# Designing a minibinder against an actinomycete phospholipase/carboxylesterase

A tryptophan in a loop of the target, a phospholipase/carboxylesterase from Actinomycetes, lies beside helices bearing both hydrophobic and acidic side chains. An 89-residue minibinder is modelled against this site through its second and third helices.

Target sequence: MIQEELWSRMRALPYTYMAPTLVSVSHARALHLAEGIGSAPPERFQRGREFAHLHPHHDGSLHLSVPDSVMEQVVDARWGVPHPVQDALLVFGPRDRDELEIVWFLVQESFGWVSAT

Starting binder: MSDDEDERDAAEVARLKARLDELRKQDPDEIPIEDFDAIFKEFLKIMMQLMALYRDTGSRERRDEVIDLFRQVRAHNGEVQAVRKRRSQ

Predicted starting complex, target first:
Amino acid sequence: MIQEELWSRMRALPYTYMAPTLVSVSHARALHLAEGIGSAPPERFQRGREFAHLHPHHDGSLHLSVPDSVMEQVVDARWGVPHPVQDALLVFGPRDRDELEIVWFLVQESFGWVSAT
Amino acid sequence: MSDDEDERDAAEVARLKARLDELRKQDPDEIPIEDFDAIFKEFLKIMMQLMALYRDTGSRERRDEVIDLFRQVRAHNGEVQAVRKRRSQ
């Protein structure tokens, strides 16, 4: 399953832990950056240390914390929409393995941004 | 899907490939440190335009070309960013 492979890669990112989302539906799986890692200000996170979450199977979309320049370009490319309340990007879920690689690139950019020192 | 639409998609793939080829001419060890952000933005722009084309094209041939080019752009950006990281340490 494409969504499960995406989640498996996300969970394997270093210095992260899985916990319930603090900002979305109760079944969304969320990724948090470990305390003390990086020097990003709290404003780069959705809430607490949460920077990414994956919606349940029927949706497959993601919310990612990303820089404004990434947000603008993803939205211009019609691969996502901005979140109306939080400074986060909703990325449309990948439908096949090729799209998985595209979305995975965006997840890695999000991780880099929140974990930067 | 019309032949005109497929011709536009093919031309767009060719244009984006030419942009990648121009970026490949730069030696990452010669890039001024202050220019890496702009270069990353160019790689990102190319990748996002390929993502949009992937969703917009009705041709399997174009989608395969787009994915192949996306992988090439991503790989080269990865090489450039690895050099950036090394030079910034």
């Amino acid at each position: 399953m494409i969504q499960e492979e995406l989640w498996s890669r996300m969970r394997a990112l270093p210095y992260t832990y899985m916990a319930p989302t603090l900002v979305s539906v109760s079944h969304a799986r969320a990724l948090h950056l470990a305390e003390g890692i990086g020097s990003a200000p709290p404003e780069r996170f959705q809430r607490g240390r949460e920077f990414a979450h994956l919606h349940p199977h029927h949706d497959g979309s993601l919310h990612l914390s990303v820089p404004d320049s990434v947000m603008e370009q993803v939205v211009d490319a019609r691969w996502g929409v901005p979140h109306p309340v939080q400074d986060a990007l909703l990325v449309f879920g990948p439908r096949d393995r090729d799209e998985l690689e595209i979305v995975w690139f965006l997840v890695q950019e999000s991780f880099g941004w929140v974990s930067a020192t | 899907m019309s032949d005109d639409e497929d011709e536009r998609d093919a031309a767009e793939v060719a244009r984006l490939k030419a942009r990648l080829d121009e970026l490949r001419k730069q030696d990452p060890d010669e890039i001024p440190i202050e220019d890496f952000d702009a270069i990353f933005k160019e790689f990102l722009k190319i990748m996002m335009q390929l993502m949009a084309l992937y969703r917009d094209t009705g041709s399997r041939e174009r989608r395969d070309e787009v994915i192949d080019l996306f992988r090439q752009v991503r790989a080269h950006n990865g090489e450039v960013q690895a050099v950036r990281k090394r030079r910034s340490q």

All structures and changes in binding described here are computed, not measured. Each design is compared with the baseline, the best design up to that point.

## Helix 2 and the Trp79 loop

Introduced into the starting binder, M51Q produces a large predicted loss in binding. Met51 rests against the target's Trp79 and Ile102 and hydrogen-bonds to the Trp79 backbone. The variant has no reliable pose, but a polar amide plausibly suits this hydrophobic spot poorly.

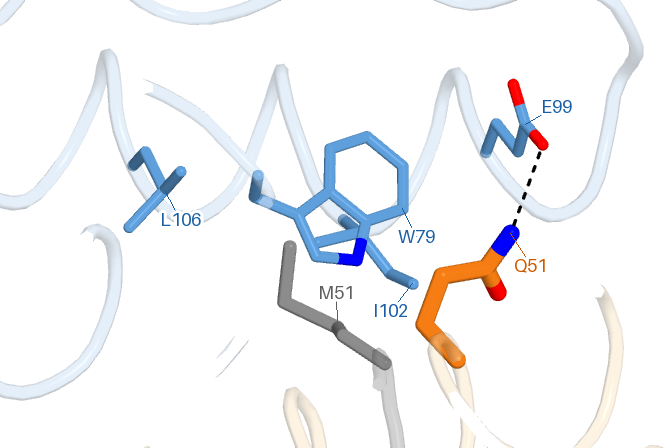
M51Q beside target Trp79, Glu99, Ile102 and Leu106, with the old side chain gray, the new one orange and target residues blue. Only one of the repeated predictions is pictured each time, with dashes for its possible hydrogen bonds; the text follows the consensus of the predictions, so the two can differ.

With M48I, Y54I and D56A together, predicted binding weakens sharply. In the baseline, Met48 touches the target's Gln73 and Val74, Tyr54 meets its Glu99, and Asp56 forms a salt bridge with its Arg78. Alanine cannot make that bridge, but the new complex is uncertain and no single substitution can be blamed.

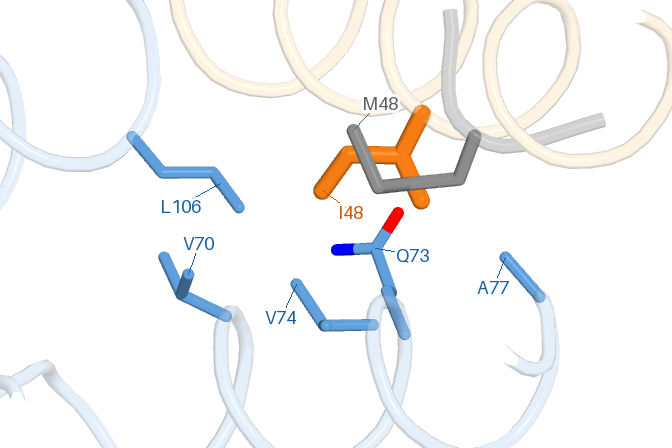
M48I with target Val70, Gln73, Val74, Ala77 and Leu106.

The combination of K41S, K45T and R55T seems strongly unfavorable to modelled binding. The binder's two lysines have little or no contact with the target, whereas Arg55 lies against target Trp79, near the like-charged Arg95. A short threonine may lose that packing, though there is no dependable pose to confirm it.

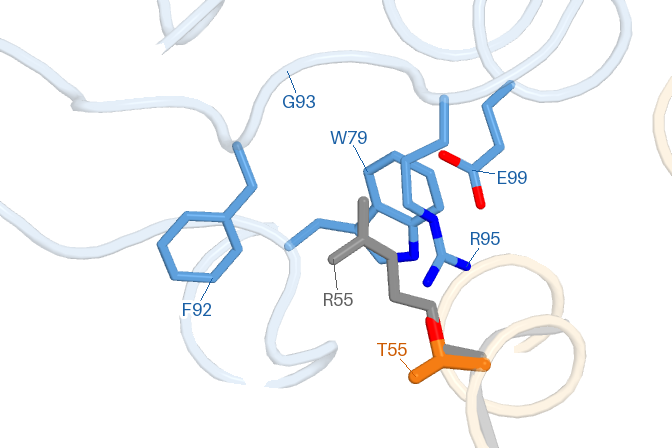
R55T laid onto the earlier design's pose, with target Trp79, Phe92, Gly93, Arg95 and Glu99.

## The surface around Gln73 and Phe105

If M47F is made, the binder is expected to bind far worse. Met47 packs against the target's Phe105, and the variant cannot be placed with confidence. A second ring might seem a natural partner, but phenylalanine may be too large here.

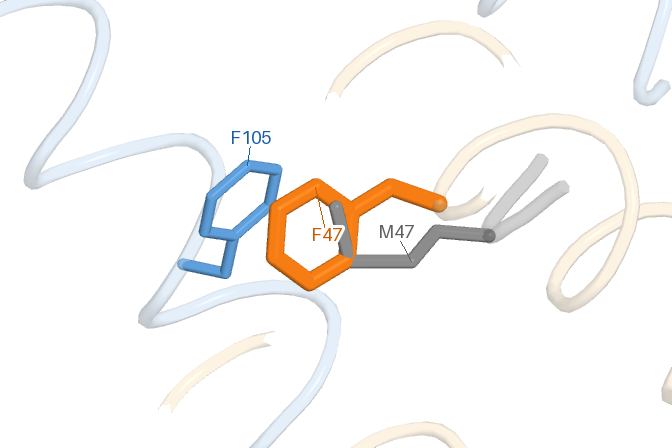
M47F next to target Phe105.

The predicted effect of M48L is favorable, and it enters the baseline. Leu48 keeps methionine's contact with target Gln73 but not with Val74. The binder's Leu44 gains target Glu109, while its Arg74 shifts its packing from Phe105 to Glu101. A branched, less flexible side chain may seat the helix better.

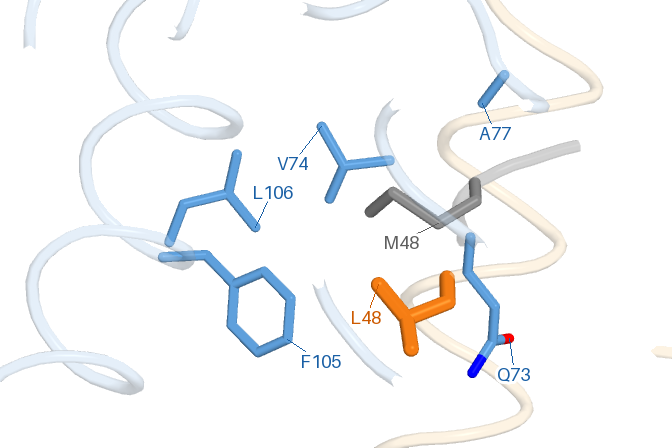
M48L among target Gln73, Val74, Ala77, Phe105 and Leu106.

Introduced together, L44A, L48V and R55Q produce a loss in predicted binding. Ala44 only grazes the target's Phe105 and Glu109, which leucine packs against, while Val48 still meets Gln73. Gln55 stays on target Trp79, removes the like-charge pairing with Arg95 and hydrogen-bonds to the Arg78 backbone. Thinner packing at position 44 is a possible cause, though it is not isolated.

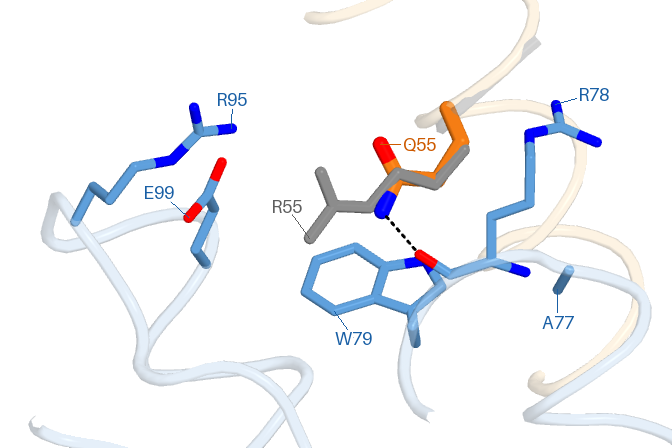
R55Q with target Ala77, Arg78, Trp79, Arg95 and Glu99.

With M47D, M51L and R74S, computed binding falls steeply and no trustworthy pose remains. The substitutions put a charge where Met47 meets target Phe105, reshape the side chain touching Trp79, Ile102, Phe105 and Leu106, and remove the binder's salt bridge to Glu101. Any of these could contribute.

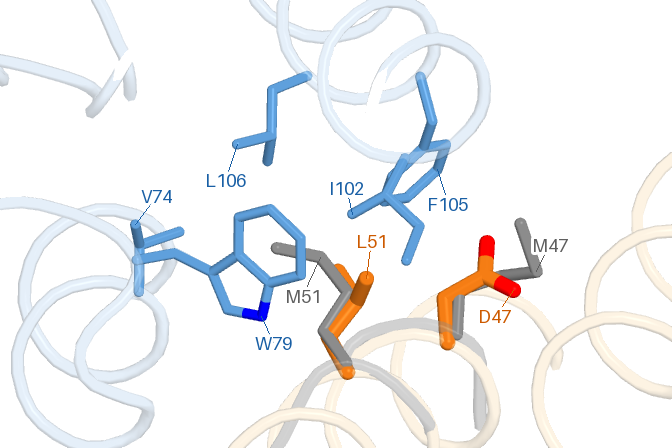
M51L and M47D laid onto the earlier design's pose, with target Val74, Trp79, Ile102, Phe105 and Leu106.

## Helix 3 and the acidic edge

N77H appears favorable to predicted binding and is carried forward. Neither asparagine nor histidine at this binder position touches the target consistently, and the binder's Arg74 stops packing against target Glu101. The contacts do not explain the gain.

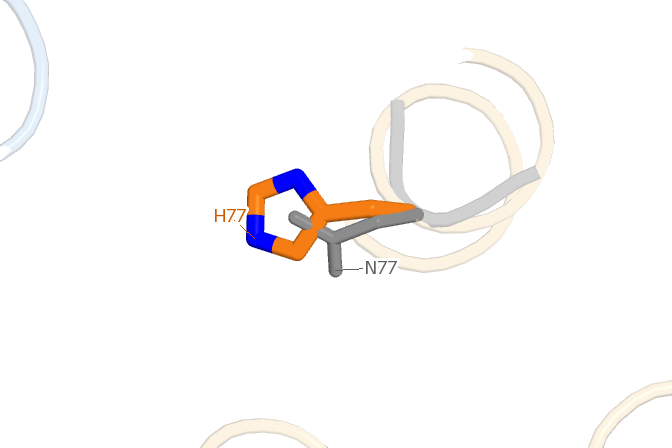
N77H, with no target residue close enough to be drawn.

If Y54Q is made, the binder is predicted to bind much worse. In this baseline, Tyr54 on helix 2 spans the target's Trp79, Glu99 and Ile102. The variant's placement is unreliable, but glutamine probably offers too little nonpolar surface to cover Ile102.

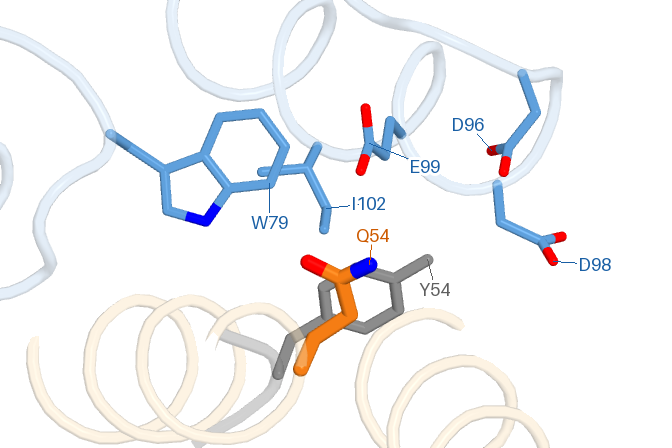
Y54Q with target Trp79, Asp96, Asp98, Glu99 and Ile102.

The modelled effect of R71K on binding is neutral, so the baseline keeps arginine. Lysine preserves the positive charge and forms the same salt bridge with the target's Asp98, consistent with the lack of change.

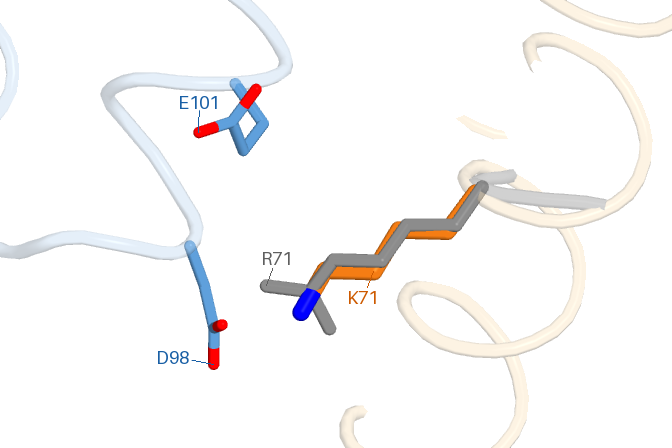
R71K near target Asp98 and Glu101.

## Packing along both helices

Introduced into the baseline, L44I, R55P and R74I produce a large predicted loss, with no credible pose. Before the change, Leu44 contacts target Val70, Phe105 and Glu109, Arg55 engages Trp79 and the Arg78 backbone, and Arg74 meets Phe105 and hydrogen-bonds to Gln108. Proline may distort helix 2, although its effect cannot be separated from the others.

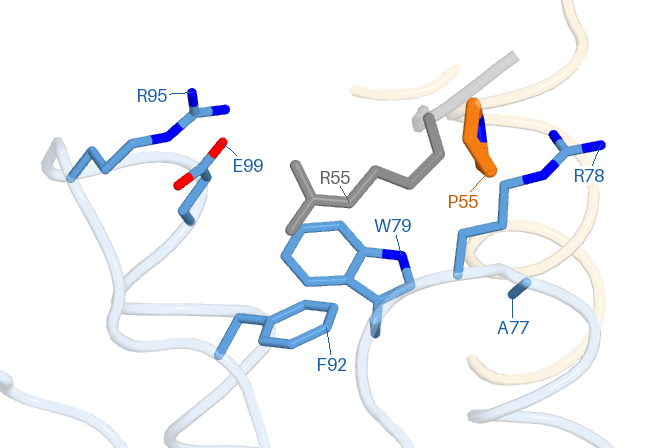
R55P with target Ala77, Arg78, Trp79, Phe92, Arg95 and Glu99.

With L44V, predicted binding improves, giving a new baseline. Valine keeps the target's Phe105 and Glu109 but no longer reaches Val70. The binder's Leu48 gains target Phe105, its Met51 trades Phe105 for Val74, and its Ala52 leaves Ala77. The smaller side chain may let the helix resettle while still providing packing that alanine lacks.

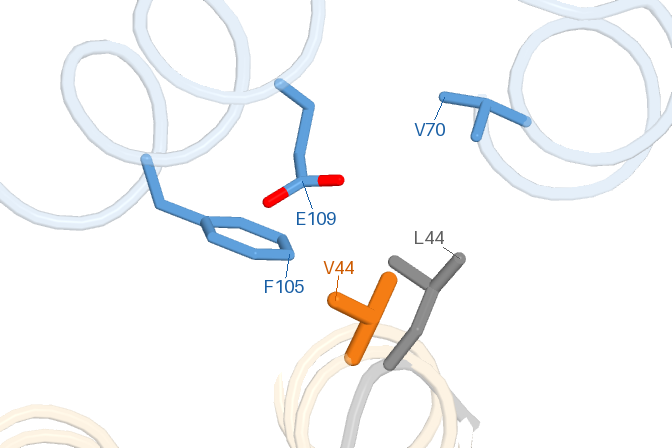
L44V with target Val70, Phe105 and Glu109.

It seems that M47H, L48I and I67M together are favorable to computed binding, and all three are kept. His47 stays on target Phe105, Met67 retains Asp98 and Ile102, and Ile48 holds Gln73 while exchanging Val70 and Phe105 for Val74. The binder's Met51 returns from Val74 to Phe105, its Ala52 regains Ala77, and its Tyr54 adds Asp98. The gain belongs to the set, which shows that isoleucine can be accommodated at 48 and a smaller, more polar ring than phenylalanine at 47.

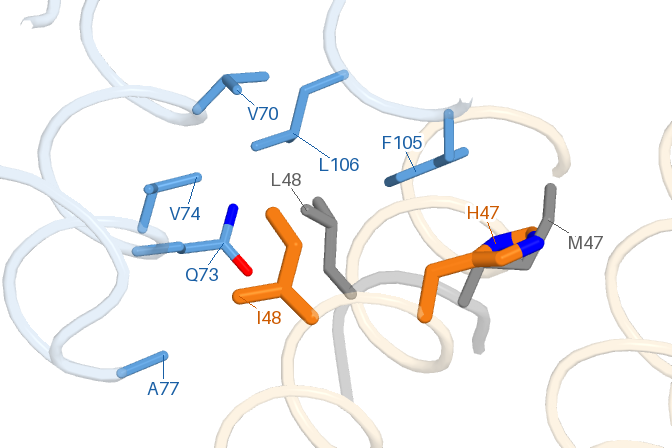
L48I and M47H with target Val70, Gln73, Val74, Ala77, Phe105 and Leu106.

## Around Asp98 and Ile102

If R71V is made, the binder is expected to bind about equally well, and the baseline stands. Valine loses the salt bridge to target Asp98 and makes no steady contact in its place. Together with the lysine result, this suggests that the bridge contributes little.

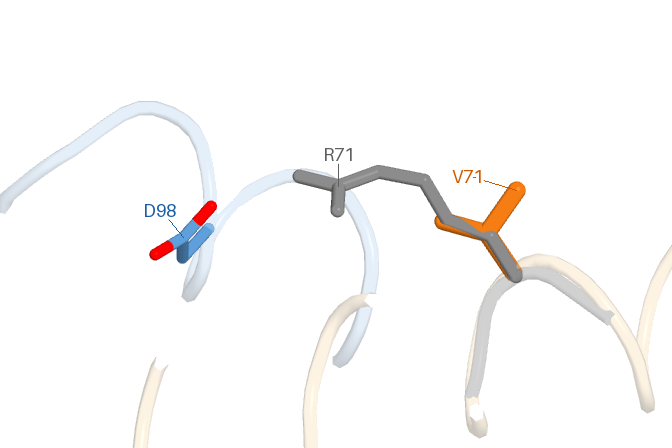
R71V near target Asp98.

The predicted effect of F70D is strongly detrimental. The binder's Phe70 covers target Ile102 and Phe105, whereas aspartate holds no stable contact. Although Arg55 gains packing on target Arg78, Met51 loses Phe105, Tyr54 loses Trp79, and Arg71 loses its bridge to Asp98. Replacing the ring with a short, charged group apparently loosens the surrounding interface.

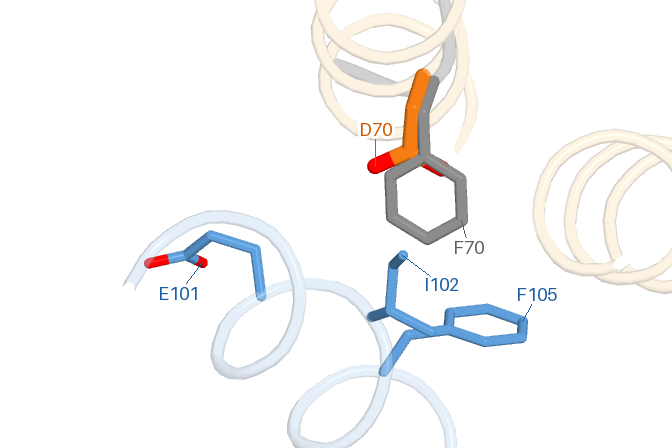
F70D with target Glu101, Ile102 and Phe105.

Introduced alone, Y54I produces essentially no net change in predicted binding and is not adopted. Isoleucine keeps target Ile102 but gives up Trp79, Asp98 and Glu99. Possibly in compensation, the binder's Arg63 forms salt bridges with Asp96 and Asp98, and its Arg55 packs against Arg78. Given the glutamine result, nonpolar character may matter more here than the ring. The earlier loss with M48I, Y54I and D56A may therefore trace to D56A, though the baselines differ.

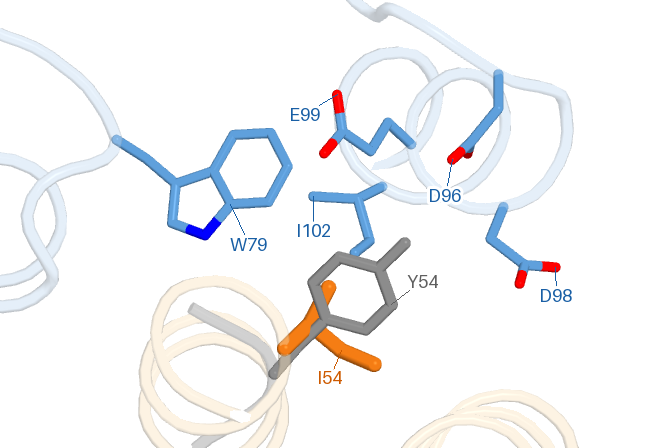
Y54I with target Trp79, Asp96, Asp98, Glu99 and Ile102.

## The resulting interface

The best design carries L44V, M47H, M48I, I67M and N77H. It is predicted to bind far better than the starting binder, and its interface is modelled with confidence.

Final binder: MSDDEDERDAAEVARLKARLDELRKQDPDEIPIEDFDAIFKEFVKIHIQLMALYRDTGSRERRDEVMDLFRQVRAHHGEVQAVRKRRSQ

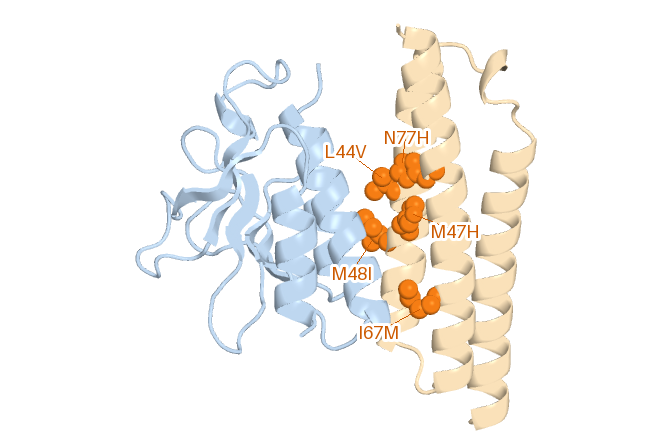
The final complex, with the target pale blue, the binder pale orange and side chains that differ from the start as orange spheres.

The predictions favor a binder that covers the target's Trp79, Ile102, Phe105 and Leu106 with nonpolar side chains. Met51 reaches all of these, supported by Phe70 and by tyrosine or isoleucine at binder position 54. Toward the target's Gln73, Phe105 and Glu109, they favor moderate size: valine at 44, leucine or isoleucine at 48, and methionine or histidine at 47.

At the polar rim, the best design keeps Arg55 and Asp56 against the Trp79 loop and Arg74 near target Gln108, although none is tested alone. Binder position 71 tolerates losing its charge, and histidine is favored at 77 for no evident reason. The predictions argue against glutamine at 51 or 54, aspartate at 70 and phenylalanine at 47, and, less directly, against alanine at 44 or proline within helix 2.